# Fitting antibody side chains to a charged helical surface

How can an antibody cover a surface where charged and nonpolar groups lie side by side? Burying hydrocarbon is generally favorable, but a polar group taken out of water needs a new partner. This largely helical site on a putative pterin-4-alpha-carbinolamine dehydratase presents both demands at once.

Target sequence: MPDLLSDGEIEKALKGMDGWSHDDVYHWLFKDFSFDNFGSAVTFVNRIAEIAEEMNHHPDILIFAYSSVKITTTTHDANGITNKDIALAESIEILISG

Starting antibody Fv: VH: QVQLQESGPGLVKPSETLSLTCTVSGFSDDNYQVHWVRQAPGKGLEWLGVINLGGRTTYNTPFTSRLTISVDTSKNQFSLKLSSVTAADTAVYYCARQYLVYLQHWGQGTLVTVSS VL: EIVLTQSPDFQSVTPKEKVTITCRASQSATSNLHWYQQKPDQSPKLLIKHASKLASGIPSRFSGSGSGTDFTLTINSLEAEDAATYYCQQSLKRPSTFGQGTKLEIK

All structures and changes in binding described here are computed predictions, not laboratory measurements. The prefixes H: and L: mark the antibody's heavy and light chains, each numbered sequentially, and unprefixed residues belong to the target.

## H:leucine 100 to methionine

What happens when this CDR-H3 side chain becomes unbranched? Predicted binding is greatly reduced. H:Leu100 rests against Arg47, Glu50 and Ile51, whereas the methionine variant cannot be placed reliably on the target. Methionine is also nonpolar, so shape or flexibility may be responsible.

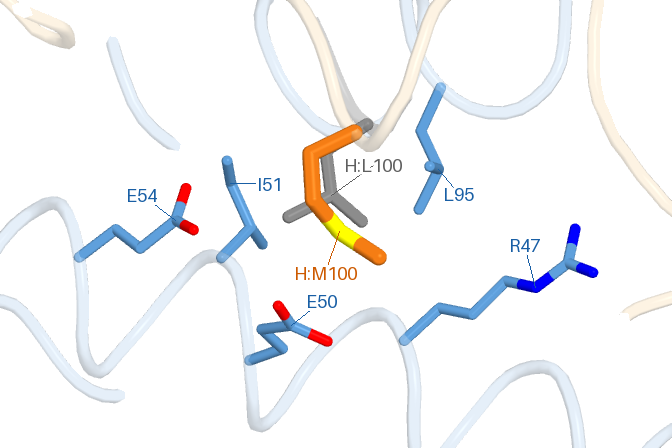
H:leucine 100 to methionine near Arg47, Glu50 and Ile51, with the old side chain gray, the new one orange and target residues blue. These views use one predicted model apiece and draw its polar contacts as dashes; some don't hold up in repeat predictions, and the text doesn't count them.

## H:leucine 100 to tyrosine and L:asparagine 32 to tryptophan

How does a pair of aromatic replacements fare? The variant ranks far below the starting design. The mutations replace both the leucine that meets the helix and the CDR-L1 asparagine that hydrogen-bonds to Ser91. No dependable binding geometry emerges. Crowding is plausible, but neither mutation can be singled out.

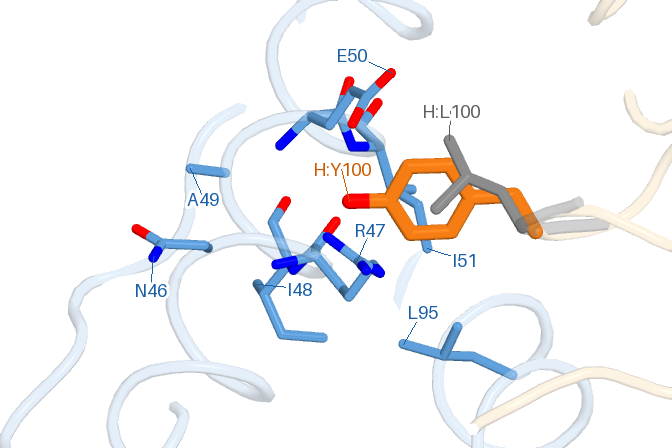
H:leucine 100 to tyrosine, laid onto the earlier design's pose beside Arg47, Glu50 and Ile51.

## H:asparagine 31 to phenylalanine

What does a nonpolar ring do in CDR-H1? Predicted binding is greatly improved, and this variant becomes the best design so far. H:Asn31 has no stable partner, but H:Phe31 nestles against Phe35, Thr43, Phe44 and Ile96. Elsewhere, L:Arg94 gains a hydrogen bond to the Gly98 backbone. The ring probably helps by shielding a largely hydrophobic patch that the small, polar amide leaves unused.

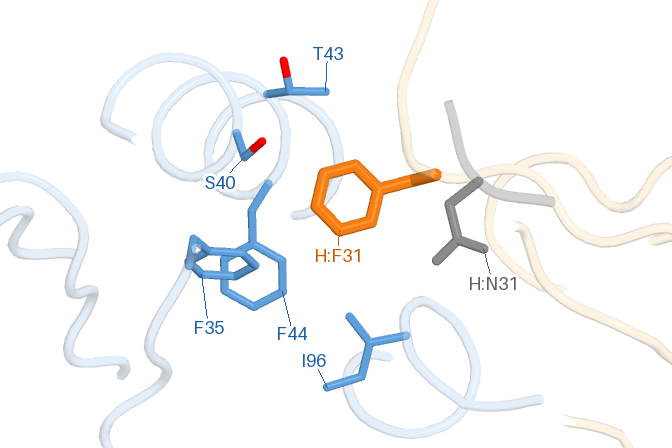
H:asparagine 31 to phenylalanine among Phe35, Thr43, Phe44 and Ile96.

## H:leucine 100 to isoleucine

Does it matter where the side chain branches? The isomer scores far below the best design so far. It still touches Arg47, Glu50 and Ile51, while H:Tyr99 gains a hydrogen bond to Arg47 and H:Phe31 loses contact with Ile96. Branching nearer the backbone may shift the loop, though these modest changes do not fully explain the drop.

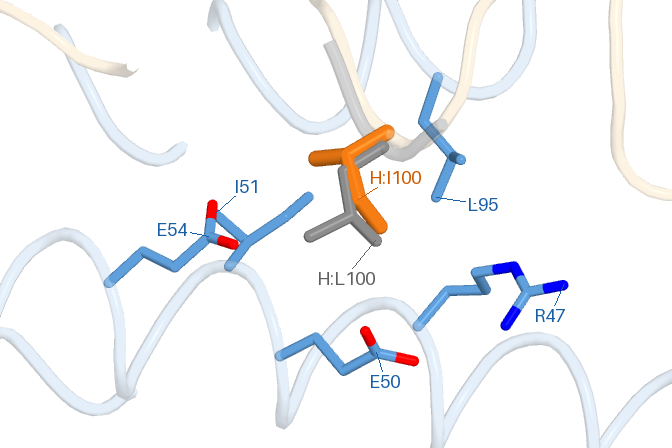
H:leucine 100 to isoleucine beside Arg47, Glu50 and Ile51.

## H:tyrosine 102 to leucine

How does an aliphatic group compare with this CDR-H3 ring? The variant is predicted to bind much more weakly. H:Tyr102 lies against Glu54 and hydrogen-bonds to it, whereas the shorter leucine has no hydroxyl and makes no lasting contact. L:His50 also loses Met55. New hydrogen bonds from H:Asn52 to the Ile96 backbone and from L:Lys53 to the Glu54 backbone apparently cannot compensate.

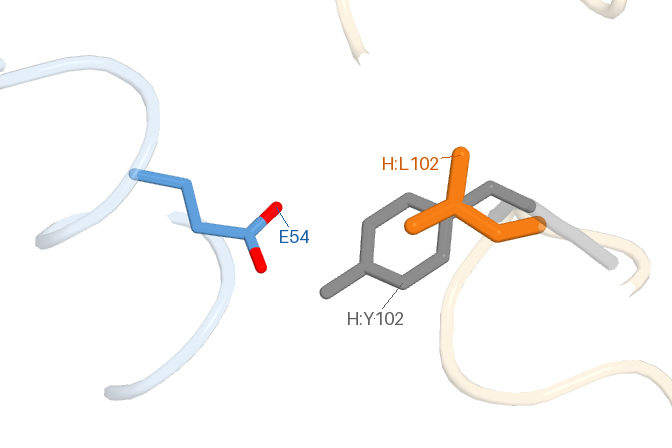
H:tyrosine 102 to leucine next to Glu54.

## H:arginine 56 to tyrosine and L:lysine 49 to arginine

What follows from changing CDR-H2 and the light framework together? Predicted binding is sharply reduced, and the antibody's placement becomes uncertain. Beforehand, H:Arg56 only grazes Gly98, while L:Lys49 lies against Glu54 in a salt bridge. Arginine keeps that positive charge but changes its geometry, which might disturb the pairing. The tyrosine could also be at fault.

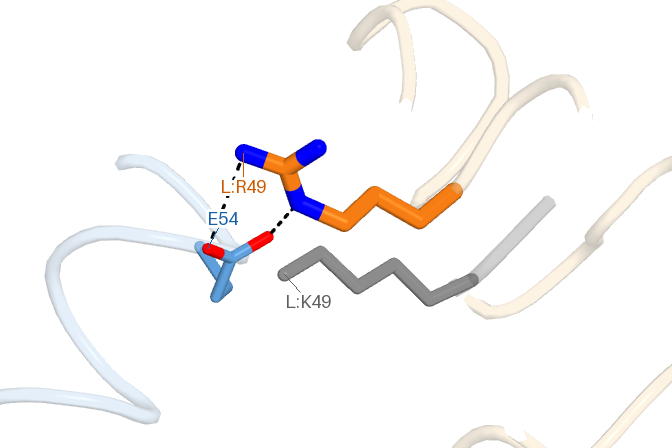
L:lysine 49 to arginine next to Glu54.

## H:tyrosine 99 to lysine

What is the effect of a positive charge at this CDR-H3 position? Predicted binding is essentially unchanged, so tyrosine stays. Its hydrogen bond and packing with Glu50 give way to a salt bridge, but the lysine also lies against the like-charged Arg47. Attraction and repulsion may roughly cancel. Other contacts are traded too: CDR-H1 gains some with Thr43 and Arg47, while the light chain loses some with Ser91 and Met55.

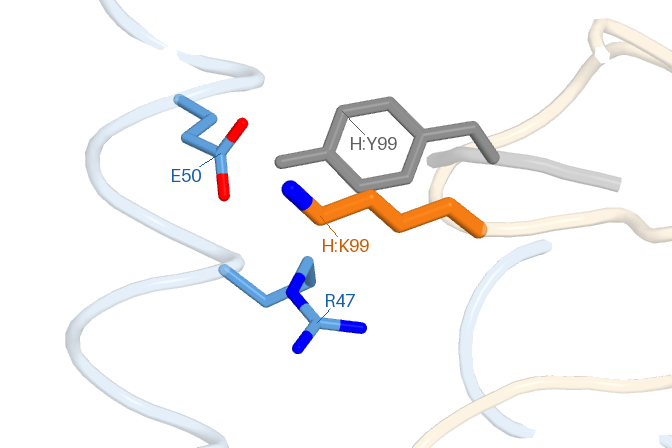
H:tyrosine 99 to lysine with Arg47 and Glu50.

## H:tyrosine 99 to phenylalanine

What if only the hydroxyl is removed? This variant ranks lower. Phenylalanine cannot donate the hydrogen bond to Glu50 and merely brushes that residue and Arg47. Taken with the lysine result, this suggests that a polar partner for Glu50 matters more than the ring.

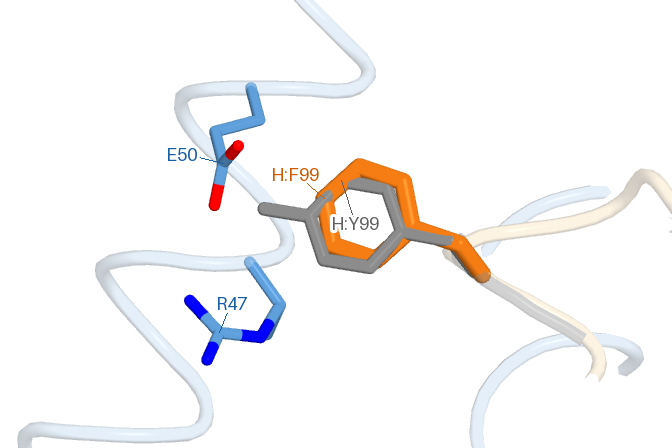
H:tyrosine 99 to phenylalanine with Arg47 and Glu50.

## H:phenylalanine 31 to isoleucine and H:leucine 100 to tryptophan

How does the interface respond when one nonpolar group shrinks and another grows? The variant scores far below the best design so far. It yields no trustworthy arrangement, so the fate of the contacts around Phe44 and Ile51 is unknown. Isoleucine may underfill its patch, tryptophan may crowd the helix, or both.

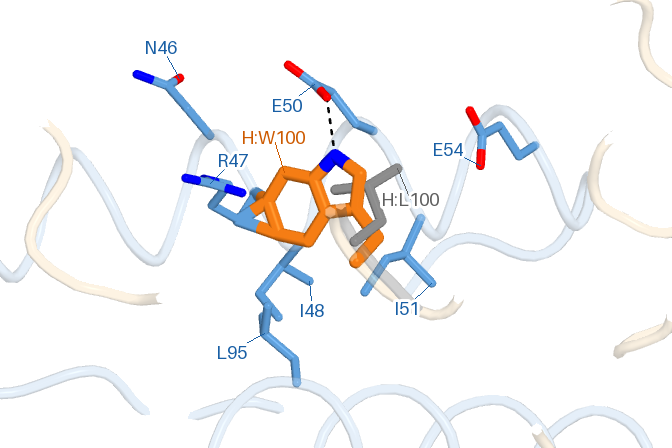
H:leucine 100 to tryptophan near Arg47, Glu50, Ile51 and Glu54.

## H:phenylalanine 31 to valine

How does a small hydrophobic residue perform here? Predicted binding is greatly reduced. Valine gives up the ring's contacts with Phe35, Thr43, Phe44 and Ile96, and only skims Arg47 and Leu95. Nonpolar character seems to be of little use without the reach to cover the patch.

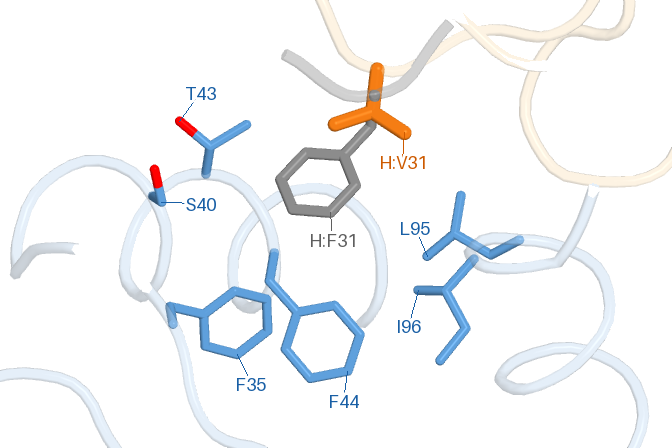
H:phenylalanine 31 to valine near Phe35, Phe44, Leu95 and Ile96.

## H:valine 101 to tryptophan and L:serine 91 to alanine

What comes of adding bulk in CDR-H3 while removing a hydroxyl in CDR-L3? The pair is predicted to bind more weakly. H:Trp101 keeps valine's contacts with the target's Ser91 and Ile94 and adds Ile51 and Glu54. L:Ala91, like the serine it replaces, hardly reaches Ile94.

Despite some further heavy-chain gains, H:Tyr102 and L:Lys49 lose their packing against Glu54, and L:Asn32 loses its hydrogen bond to Ser91. The large ring may displace its neighbors, although its effect cannot be separated from the alanine's.

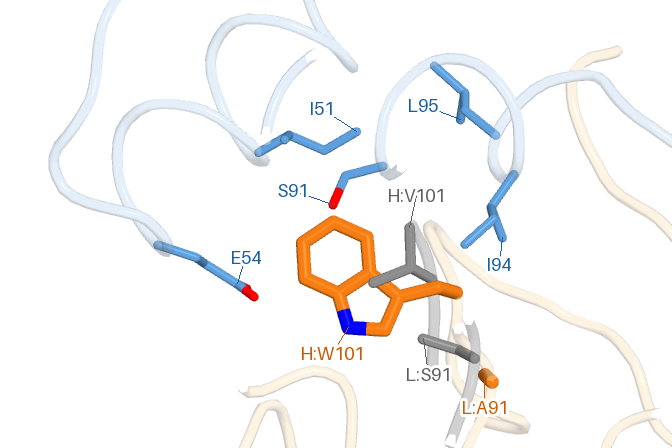
H:valine 101 to tryptophan and L:serine 91 to alanine with the target's Ile51, Glu54, Ser91 and Ile94.

## H:arginine 56 to tryptophan

What does a large ring do at the edge of the interface? The variant ranks lower. Both side chains make only glancing contact with Gly98, so the contacts do not explain the difference.

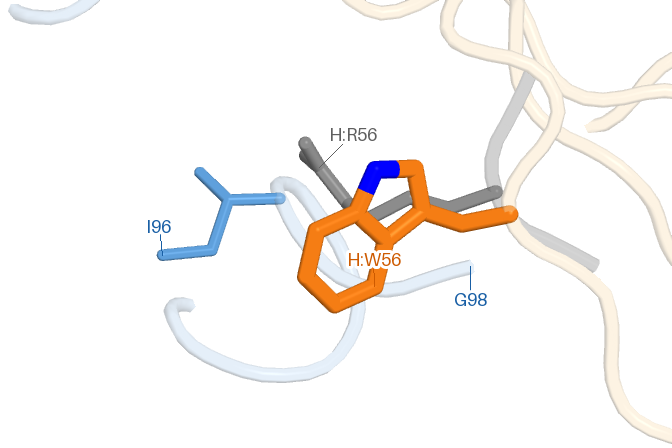
H:arginine 56 to tryptophan near Ile96 and Gly98.

## H:aspartate 30 to glutamate

What happens when this CDR-H1 acid grows by one methylene? Predicted binding is improved, and the mutation joins H:Phe31 in the best design so far. Glutamate keeps the hydrogen bond to Ser40 and also settles against that residue. The extra length probably allows a closer fit while preserving the polar pairing.

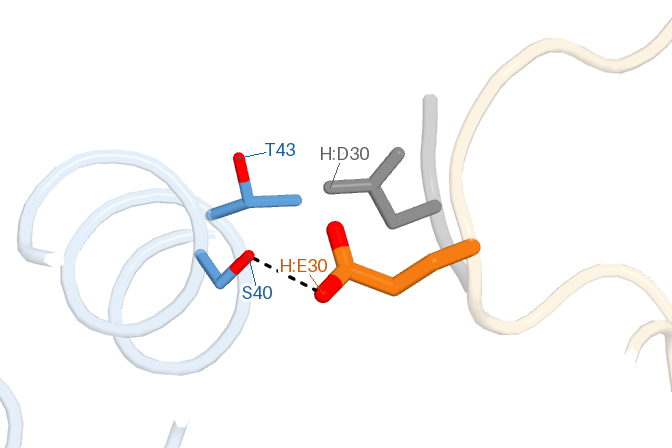
H:aspartate 30 to glutamate beside Ser40 and Thr43.

## H:phenylalanine 31 to tryptophan

How does a larger aromatic group suit this patch? It scores far below phenylalanine. In the best design so far, H:Phe31 touches Phe35, Thr43, Phe44, Arg47, Leu95 and Ile96. Tryptophan retains only Phe35, Thr43 and Phe44. The broader ring apparently cannot sit the same way, which together with the valine result suggests a narrow preference in size and shape.

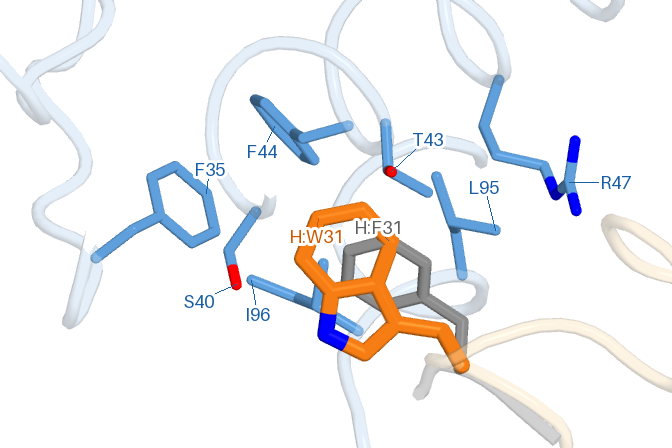
H:phenylalanine 31 to tryptophan among Phe35, Thr43, Phe44, Arg47, Leu95 and Ile96.

## H:arginine 56 to lysine and L:threonine 30 to leucine

What results from pairing a different cation with a more hydrophobic CDR-L1 residue? The variant is predicted to bind more tightly, and both mutations are kept. L:Thr30 contacts only Ala87, whereas leucine extends along the helix to Asn83 and Ile86 as well. H:Lys56 remains peripheral, near Ser97 and Gly98. Meanwhile, H:Phe31 loses Arg47 and H:Gln33 loses a hydrogen bond to the Ser97 backbone. Leucine's wider coverage is a plausible cause of the gain, but neither mutation is tested alone.

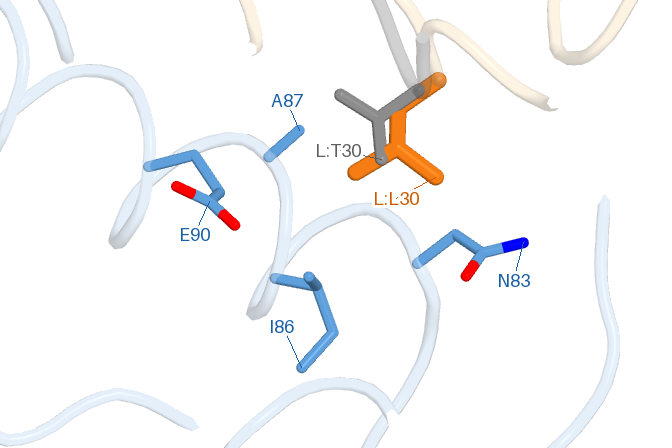
L:threonine 30 to leucine beside Asn83, Ile86, Ala87 and Glu90.

## H:phenylalanine 31 to valine and H:glutamine 33 to asparagine

What if two CDR-H1 side chains are shortened? The variant ranks far lower. Valine finds no steady hold on the target. H:Gln33 hydrogen-bonds to the backbones of Ile94, Leu95 and Gly98, but asparagine reaches only Ile94. Nearby, H:Asp29 and H:Glu30 lose their packing against Thr43 and Ser40, respectively. Valine alone is already very costly, so the asparagine's share is uncertain.

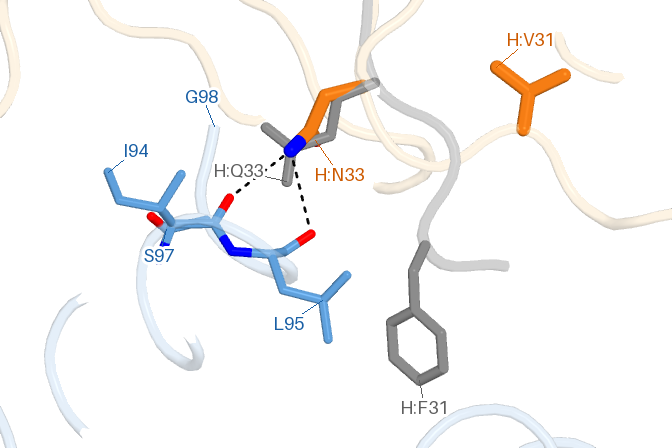
H:phenylalanine 31 to valine and H:glutamine 33 to asparagine near Ile94, Leu95, Ser97 and Gly98, with the old binder laid onto the new pose.

## What this target asks of a binder

The best design overall carries H:Glu30, H:Phe31, H:Lys56 and L:Leu30. It ranks far above the start, and its interface is predicted with confidence.

Final sequence: VH: QVQLQESGPGLVKPSETLSLTCTVSGFSDEFYQVHWVRQAPGKGLEWLGVINLGGKTTYNTPFTSRLTISVDTSKNQFSLKLSSVTAADTAVYYCARQYLVYLQHWGQGTLVTVSS VL: EIVLTQSPDFQSVTPKEKVTITCRASQSALSNLHWYQQKPDQSPKLLIKHASKLASGIPSRFSGSGSGTDFTLTINSLEAEDAATYYCQQSLKRPSTFGQGTKLEIK

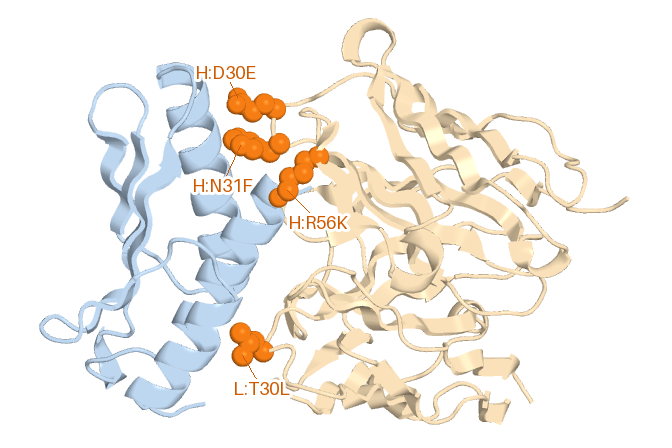
The final complex, with the target pale blue, the binder pale orange and side chains that differ from the start as orange spheres.

The predictions favor closely fitted nonpolar anchors: H:Phe31 on the patch of Phe35, Thr43, Phe44 and Ile96, and H:Leu100 against Arg47, Glu50 and Ile51. L:Leu30 may add useful coverage near Ile86, though it is assessed only alongside H:Lys56.

Around these anchors, the predictions favor polar partners with enough reach. Glu54 pairs with H:Tyr102, L:Lys49 and L:His50, Glu50 accepts H:Tyr99 or H:Lys99, and Ser40 is better served by H:Glu30 than by aspartate. The amides of H:Gln33 and H:Asn52 engage the target's C-terminal backbone, although their individual worth is untested.

The predictions argue against reshaping either anchor, removing the hydrogen-bond donors that face Glu50 and Glu54, or replacing H:Arg56 with an aromatic residue. Extra bulk at H:Val101 also calls for caution, since new contacts may come at the expense of existing ones.